# Fitting a nanobody to the helices of a STAS domain

A surface that mixes oily and charged side chains poses two problems at once. A binder has to cover the nonpolar parts closely enough to push water away, without stranding polar groups that had water as their partner. The site on this target, a STAS domain-containing protein, was such a surface: mostly helical, with leucines and valines set among asparagine, arginines and aspartates.

Target sequence: MVSDRQSIDVTRQQRVAVVFFRDELDLKDTAEATLALSRALTDTSTAGTLLDLSGLTFADSTQLNVILRAHAEHQDALRPFVLAGPYRSGVARLLEVTGVTDVLDLSDTVEDGIRRVHLLCDTARASAPEDTRH

Starting nanobody: EVQLVESGGGLVQAGGSLRLSCAASGRTSGIINMGWFRQAPGKERTFVARIKWNDGITYYADSVKGRFTISRDNAKNTVYLQMNSLKPEDTAIYYCAALARISSSRYYLYWGQGTQVTVSS

A model of the two together, with the target as the first chain:
């Protein structure tokens, strides 16, 4: 089997940690997804984390709690966490029917998501006390 | 923590009715919405119905519109699913779900243990 990309991957674009969830994700992928989001969370060379869901064709409900936990951890670290589409119809429906769209920061495209991460980062830096960074 | 307990499942003839209940307990003040999903053997868990806790707006899967009705009792922290005109393809384990805020920045999707609904022809 030859594959040029992984269903879960992390890279950097424009000083943003970009985590990709691609293809199908279910319970078996929980540990790998959690690790990727943790790597992004701790990447101090970047302004924040973008979770690119544009390649995701299916996810079960357990993947939503992985995302919700990552959101909470990024909030605790004062680190931006934004989801990016375009969302495939099944994934968009899952996000809508569970109501997580009310609590997560969603962008329609990777480019808009990157801009959103930088905006949130600039806002957080303006608000954060200097001596609480470690 | 939020605990969800479903009840009301059972065996019913096609064309019949059942009413499912899901009672939430524990730290329920943060509930944002509650709803029902179902899972037939060997299949993925699929959406059935949801109700927003603060305004009562409801959502239904196309396959159940007109036959199923979701409702809530905020005083009892309970959601109901009235299932009418049941068909064999409604046979599944029905799971209650709740999206809840557990602290200012923490959200979690809670699930019940499921209740079996079997519709015989």
């Amino acid at each position: 089997m030859v594959s040029d990309r992984q269903s879960i991957d992390v890279t950097r674009q424009q000083r943003v940690a970009v985590v990709f969830f691609r293809d199908e994700l279910d319970l078996k992928d929980t540990a790998e997804a959690t690790l990727a989001l943790s790597r992004a969370l701790t990447d101090t060379s970047t302004a924040g984390t973008l979770l690119d869901l544009s390649g995701l064709t299916f996810a079960d409900s357990t993947q939503l709690n992985v995302i919700l936990r990552a959101h909470a951890e990024h909030q605790d670290a004062l680190r931006p966490f934004v989801l990016a589409g375009p969302y495939r119809s099944g994934v968009a429906r899952l996000l809508e029917v569970t109501g997580v769209t009310d609590v997560l920061d969603l962008s329609d495209t990777v480019e808009d998501g990157i801009r959103r991460v930088h905006l949130l980062c600039d806002t957080a830096r303006a608000s954060a006390p200097e001596d609480t960074r470690h | 923590e939020v605990q969800l307990v479903e009840s009301g499942g059972g065996l019913v003839q096609a064309g019949g009715s059942l009413r499912l209940s899901c009672a939430a307990s524990g730290r329920t003040s943060g509930i944002i919405n509650m709803g029902w999903f179902r899972q037939a053997p060997g299949k993925e868990r699929t959406f059935v119905a949801r109700i927003k806790w603060n305004d009562g707006i409801t959502y239904y899967a196309d396959s159940v519109k007109g036959r199923f009705t979701i409702s809530r009792d905020n005083a009892k922290n309970t959601v109901y699913l009235q299932m009418n005109s049941l068909k064999p393809e409604d046979t599944a384990i029905y799971y209650c779900a709740a999206l809840a805020r557990i602290s200012s920045s923490r959200y979690y999707l809670y699930w019940g243990q499921g209740t079996q609904v079997t519709v015989s022809s």

All structures and binding changes here came from a structure prediction model's assessment of each variant, and nothing was measured. Residues are numbered sequentially along each chain, without an antibody numbering scheme.

In the starting model, the binder's CDR3 lay along the target's helix from S61 to D76, while CDR1, CDR2 and part of the framework met the stretch around the target's V97 and T98. A script chose the changes, making each mutant from the running best.

## CDR3 along the helix

Following S105R and Y107K, the binder was predicted to bind far more weakly. Its S105 had rested against the target's Q75, and its Y107 against H71 and V103. The mutant could not be placed reliably on the target. Two long cations in place of a small residue and a ring may have suited this partly nonpolar patch poorly, though either could have been responsible.

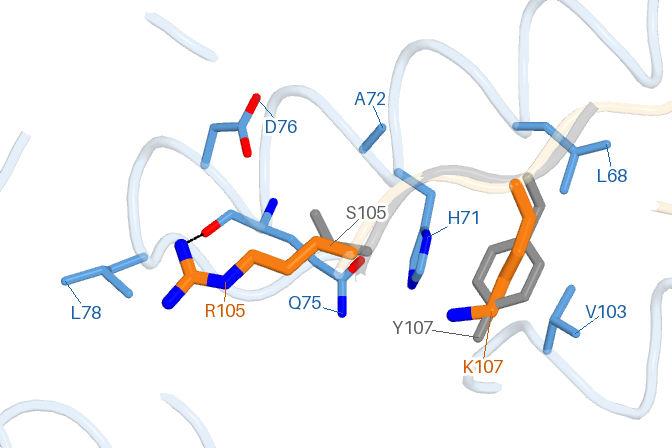
S105R and Y107K near the target's H71, Q75 and V103, with old side chains in gray, new ones in orange and target residues in blue. Each close-up shows one of several predicted models, with close polar atoms joined by dashes; the discussion ignores those that don't recur across predictions.

The sequence containing Y108N bound more loosely in the prediction. The tyrosine had lain against the target's N65, and with asparagine the model found no dependable arrangement. Asparagine can hydrogen-bond, but it probably lacked the reach and broad face of the ring.

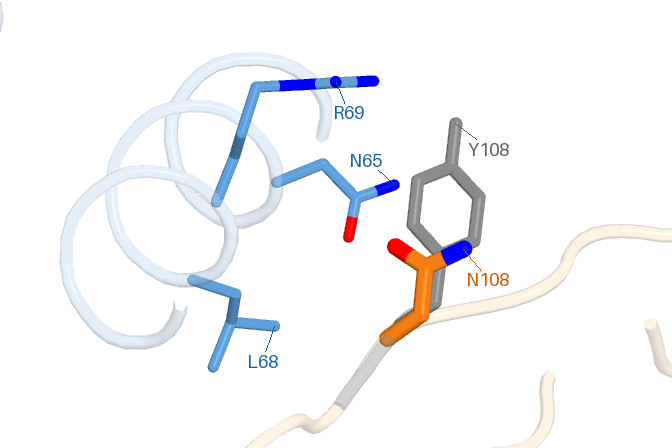
Y108N beside the target's N65, L68 and R69.

For Y108F, the predicted binding moved in neither direction. Phenylalanine lay against the target's N65 just as tyrosine had, suggesting that the ring mattered and the hydroxyl was dispensable. The starting design remained the running best.

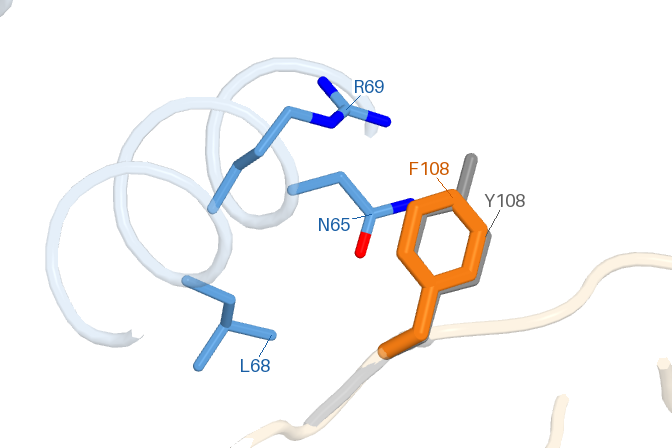
Y108F with the target's N65, L68 and R69.

Much weaker binding was computed for Y107M. Tyrosine's contacts with the target's H71 and V103 gave way to an uncertain complex. Methionine is nonpolar and fairly large, so greasiness alone seemed insufficient here, and the position may need tyrosine's flat, rigid shape.

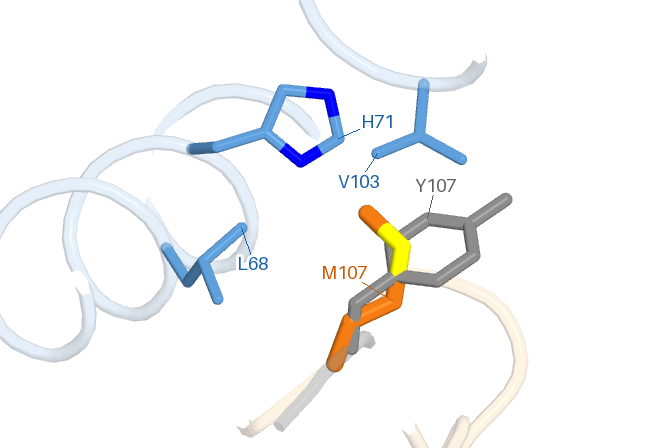
Y107M near the target's L68, H71 and V103.

The expectation for K52R, R106K and Y108F together was stronger binding, and this mutant became the running best. The binder's K52 had only grazed the target's D102, and R52 had no consistent partner. K106 kept the arginine's contact with the target's A72 and its salt bridge to D76, while F108 now touched the target's R69 as well as N65. That wider contact might have helped, but Y108F alone had made no difference, so the gain could not be assigned to one change.

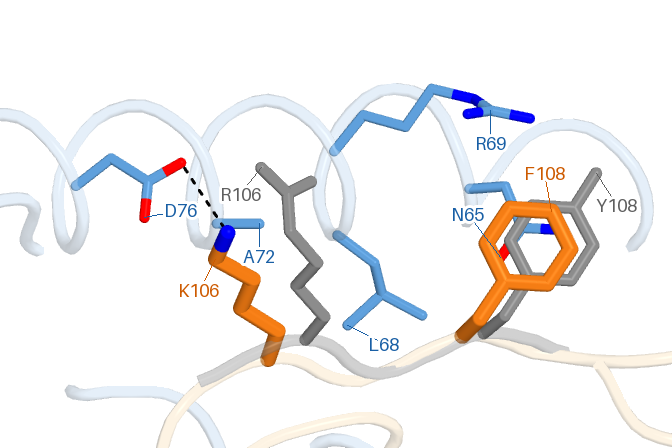
R106K and Y108F with the target's N65, R69, A72 and D76.

With S105G and L109T, predicted binding fell. The binder's S105 had made a backbone hydrogen bond to the target's H71 and leaned on Q75, whereas glycine only brushed them. T109 kept the backbone hydrogen bond to the target's N65 but lost leucine's contact with T98, and the binder's L99 slipped off the target's V100. Both replacements were smaller, and the resulting looser fit may explain the decline.

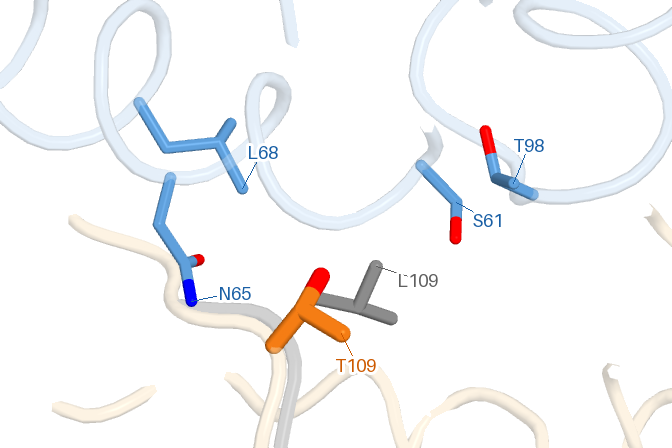
L109T among the target's S61, N65, L68 and T98.

## Around the target's T98 and G99

The sequence containing N33L was modelled as binding far more tightly, and became the running best. In CDR1, N33 had hydrogen-bonded to the backbone of the target's T98. Leucine gave up that bond and settled against T98 instead, and the gain came even though the binder's L99 lost touch with the target's V100.

A hydrogen bond at an interface must repay the cost of stripping water from both partners. Beside threonine's methyl group, burying a nonpolar side chain was plausibly the better bargain.

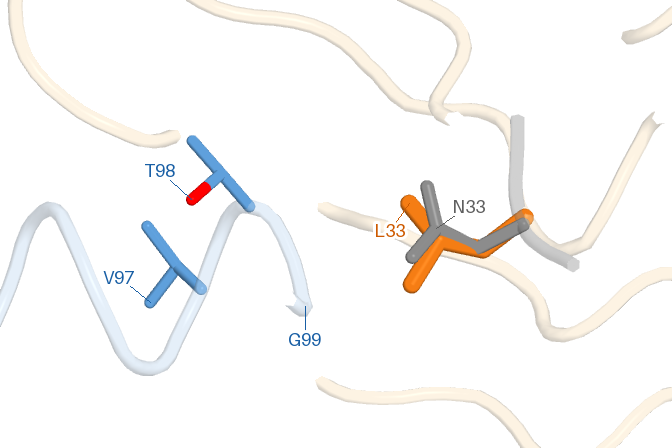
N33L next to the target's V97, T98 and G99.

For L99Y, the predicted direction was steeply downward. The binder's leucine had sat against the target's G99, and the tyrosine version had no trustworthy docking. Glycine lets a partner come right up to the backbone, and a longer, rigid ring may not have fitted so close in.

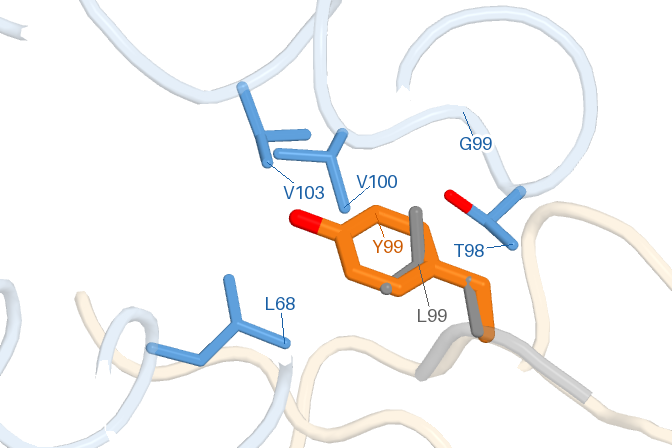
L99Y laid onto the earlier design's pose, near the target's T98, G99 and V100.

Essentially unaltered binding was computed for I32L, I102T and K106R. Either residue at binder position 32 barely reached the target's V103, and neither at binder position 102 made a lasting contact. Arginine at 106 met the target's A72 and D76 as lysine had, so either cation appeared to serve. The framework's F37 gained a contact with the target's S61, but the running best stayed as it was.

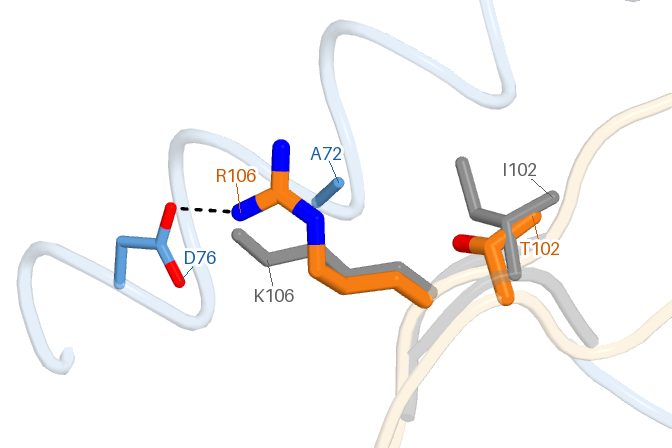
K106R and I102T, with the target's A72 and D76.

L33Y with R50L was expected to weaken binding greatly. The binder's L33 had covered the target's T98, and its R50 had hydrogen-bonded to the backbone of E96. The model could not settle on a complex for the mutant. Tyrosine may have crowded a spot that suited leucine, and leucine at 50 could not donate arginine's hydrogen bond, but the two effects were inseparable.

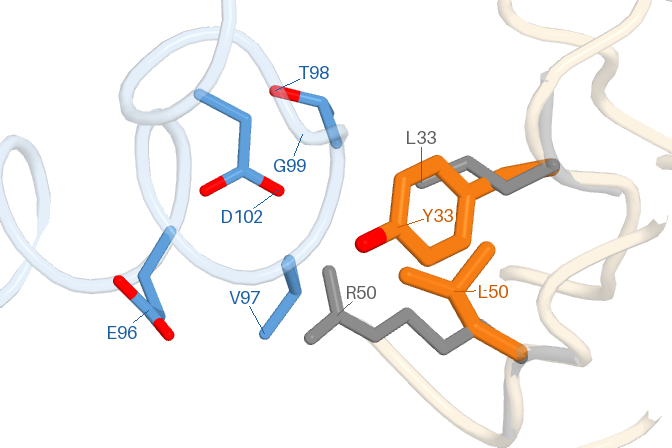
L33Y and R50L laid onto the earlier design's pose, beside the target's E96, V97 and T98.

## CDR2 and the neighboring CDR3 contacts

Following I57S and I102T, the binder was predicted to bind more strongly, and both changes entered the running best. Neither binder position touched the target consistently, before or after.

Elsewhere, the binder's F37 gained the target's S61, its F108 shifted from N65 to L68, and its S105 traded packing on Q75 for a backbone hydrogen bond to it. The binder's R50 lost its bond to the target's E96. Replacing isoleucines with small polar residues may have let the loops resettle, but the contacts offered no clear explanation for the gain.

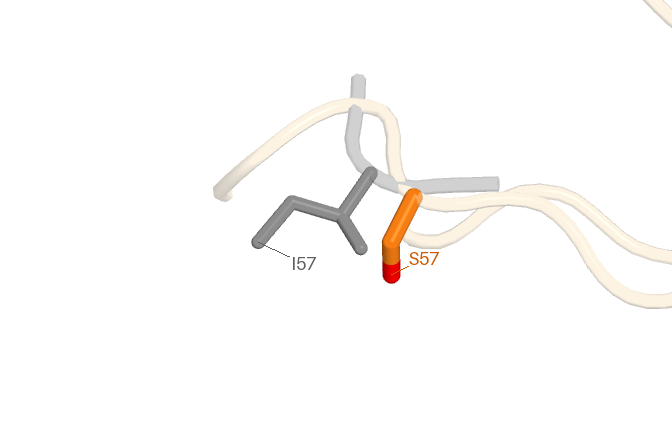
I57S, with no target residue close enough to be drawn.

The sequence containing L33F, Y59M and L99R bound much more loosely in the model, which gave it no reliable position. The binder's leucines had rested on the target's T98 and G99, while its Y59 had hydrogen-bonded to R93 and lain across R93 and V97. Methionine lacks tyrosine's hydroxyl, phenylalanine added bulk, and arginine brought charge to an uncharged patch. Any of these could have hurt.

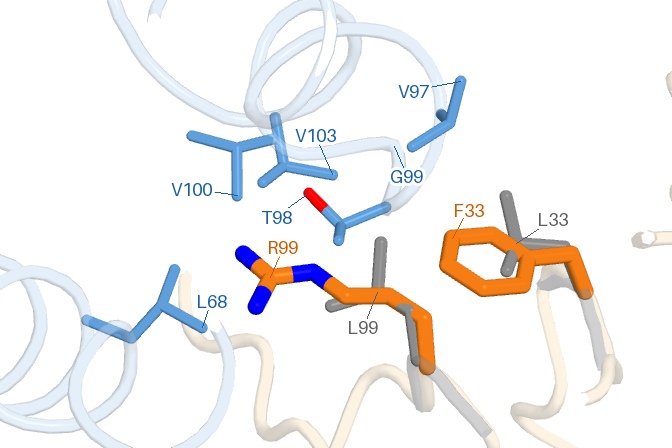
L99R and L33F laid onto the earlier design's pose, near the target's V97, T98, G99 and V100.

For Y107R with F108L, predicted binding dropped sharply. The binder's Y107 had been against the target's V103, and its F108 against L68 and R69. With both rings gone, no convincing complex emerged. This fitted the earlier losses when either ring alone was replaced by a nonaromatic residue.

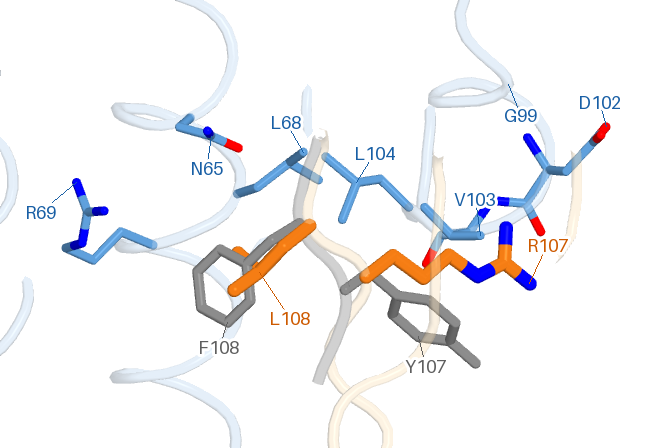
Y107R and F108L laid onto the earlier design's pose, with the target's L68, R69 and V103.

Far weaker binding was computed for S105N and L109E. The binder's S105 had made its backbone hydrogen bond to the target's Q75. Its L109 had nestled among the target's L64, L68 and T98 while its backbone bonded to N65. The mutant's placement was uncertain. Burying a carboxylate among leucines is costly, which made L109E the likelier cause, although it was not tested alone.

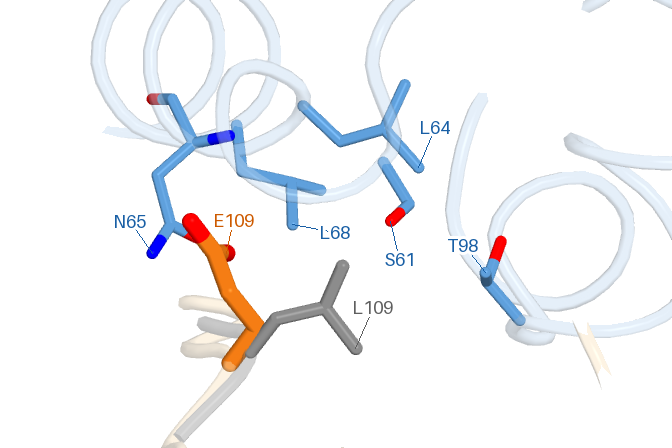
L109E laid onto the earlier design's pose, among the target's L64, N65, L68 and T98.

R52K with F108Y was expected to leave binding about the same, and was not kept. By now the binder's R52 formed a salt bridge with the target's D102, and lysine did too. Y108 exchanged phenylalanine's contacts with the target's L68 and R69 for packing and a hydrogen bond at N65. The binder's S105 went from hydrogen-bonding with the target's Q75 to resting on it, and its L109 lost T98. With the charge and the ring preserved, these trades apparently evened out.

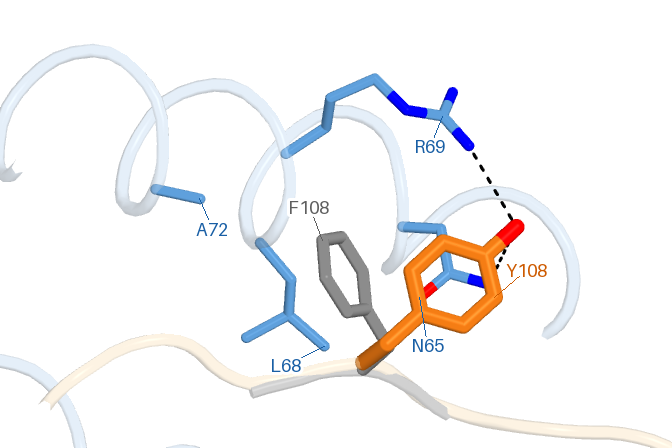
F108Y beside the target's N65, L68 and R69.

Following R52W and F108N, the binder was predicted to bind far more weakly, with no credible docking. Tryptophan could not replace arginine's salt bridge to the target's D102, and asparagine removed the ring that had covered L68 and R69. Asparagine at 108 had already hurt alone, so the tryptophan's share remained unknown.

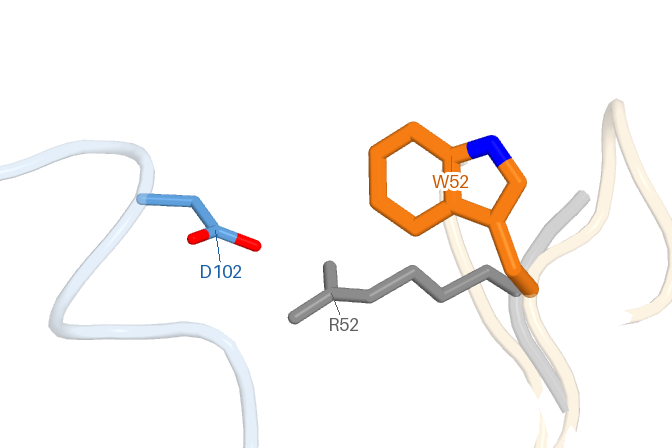
R52W laid onto the earlier design's pose, near the target's D102.

## The whole interface

The best design overall carried N33L, K52R, I57S, I102T, R106K and Y108F. It was predicted to bind far more strongly than the start, with a confidently modelled interface.

Final nanobody: EVQLVESGGGLVQAGGSLRLSCAASGRTSGIILMGWFRQAPGKERTFVARIRWNDGSTYYADSVKGRFTISRDNAKNTVYLQMNSLKPEDTAIYYCAALARTSSSKYFLYWGQGTQVTVSS

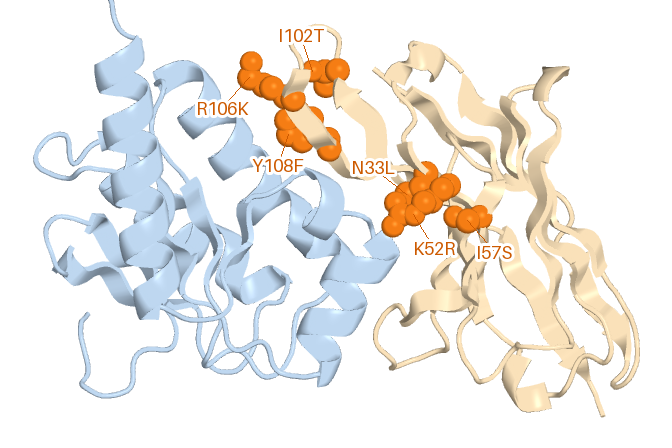
The final complex, with the target in pale blue, the binder in pale orange and side chains that differ from the start as orange spheres.

For this target, the predictions favored a nonpolar center made of binder leucines: L33 on the target's T98, L99 on G99, and L109 among L64, L68 and T98. Leucine in place of asparagine at 33 was the clearest single gain. They also favored tyrosine at binder position 107, against the target's V103, and either phenylalanine or tyrosine at 108, near N65, L68 and R69.

Around that center, lysine or arginine served at binder positions 52 and 106, facing the target's D102 and D76. The binder's S105 met the target's Q75 and its Y59 met R93 and V97, though neither was changed alone. Framework residues F37, E44, R45, F47 and W111 added untested contacts across the target's F58, S61, T62 and V97. Small polar residues at binder positions 57 and 102 helped as a pair.

The predictions argued most directly against losing the ring at binder position 107 or 108, or putting tyrosine at 99. With less certainty, since these changes came in combinations, they also disfavored rings at 33, charges at 99 or 109, and a smaller side chain at 109.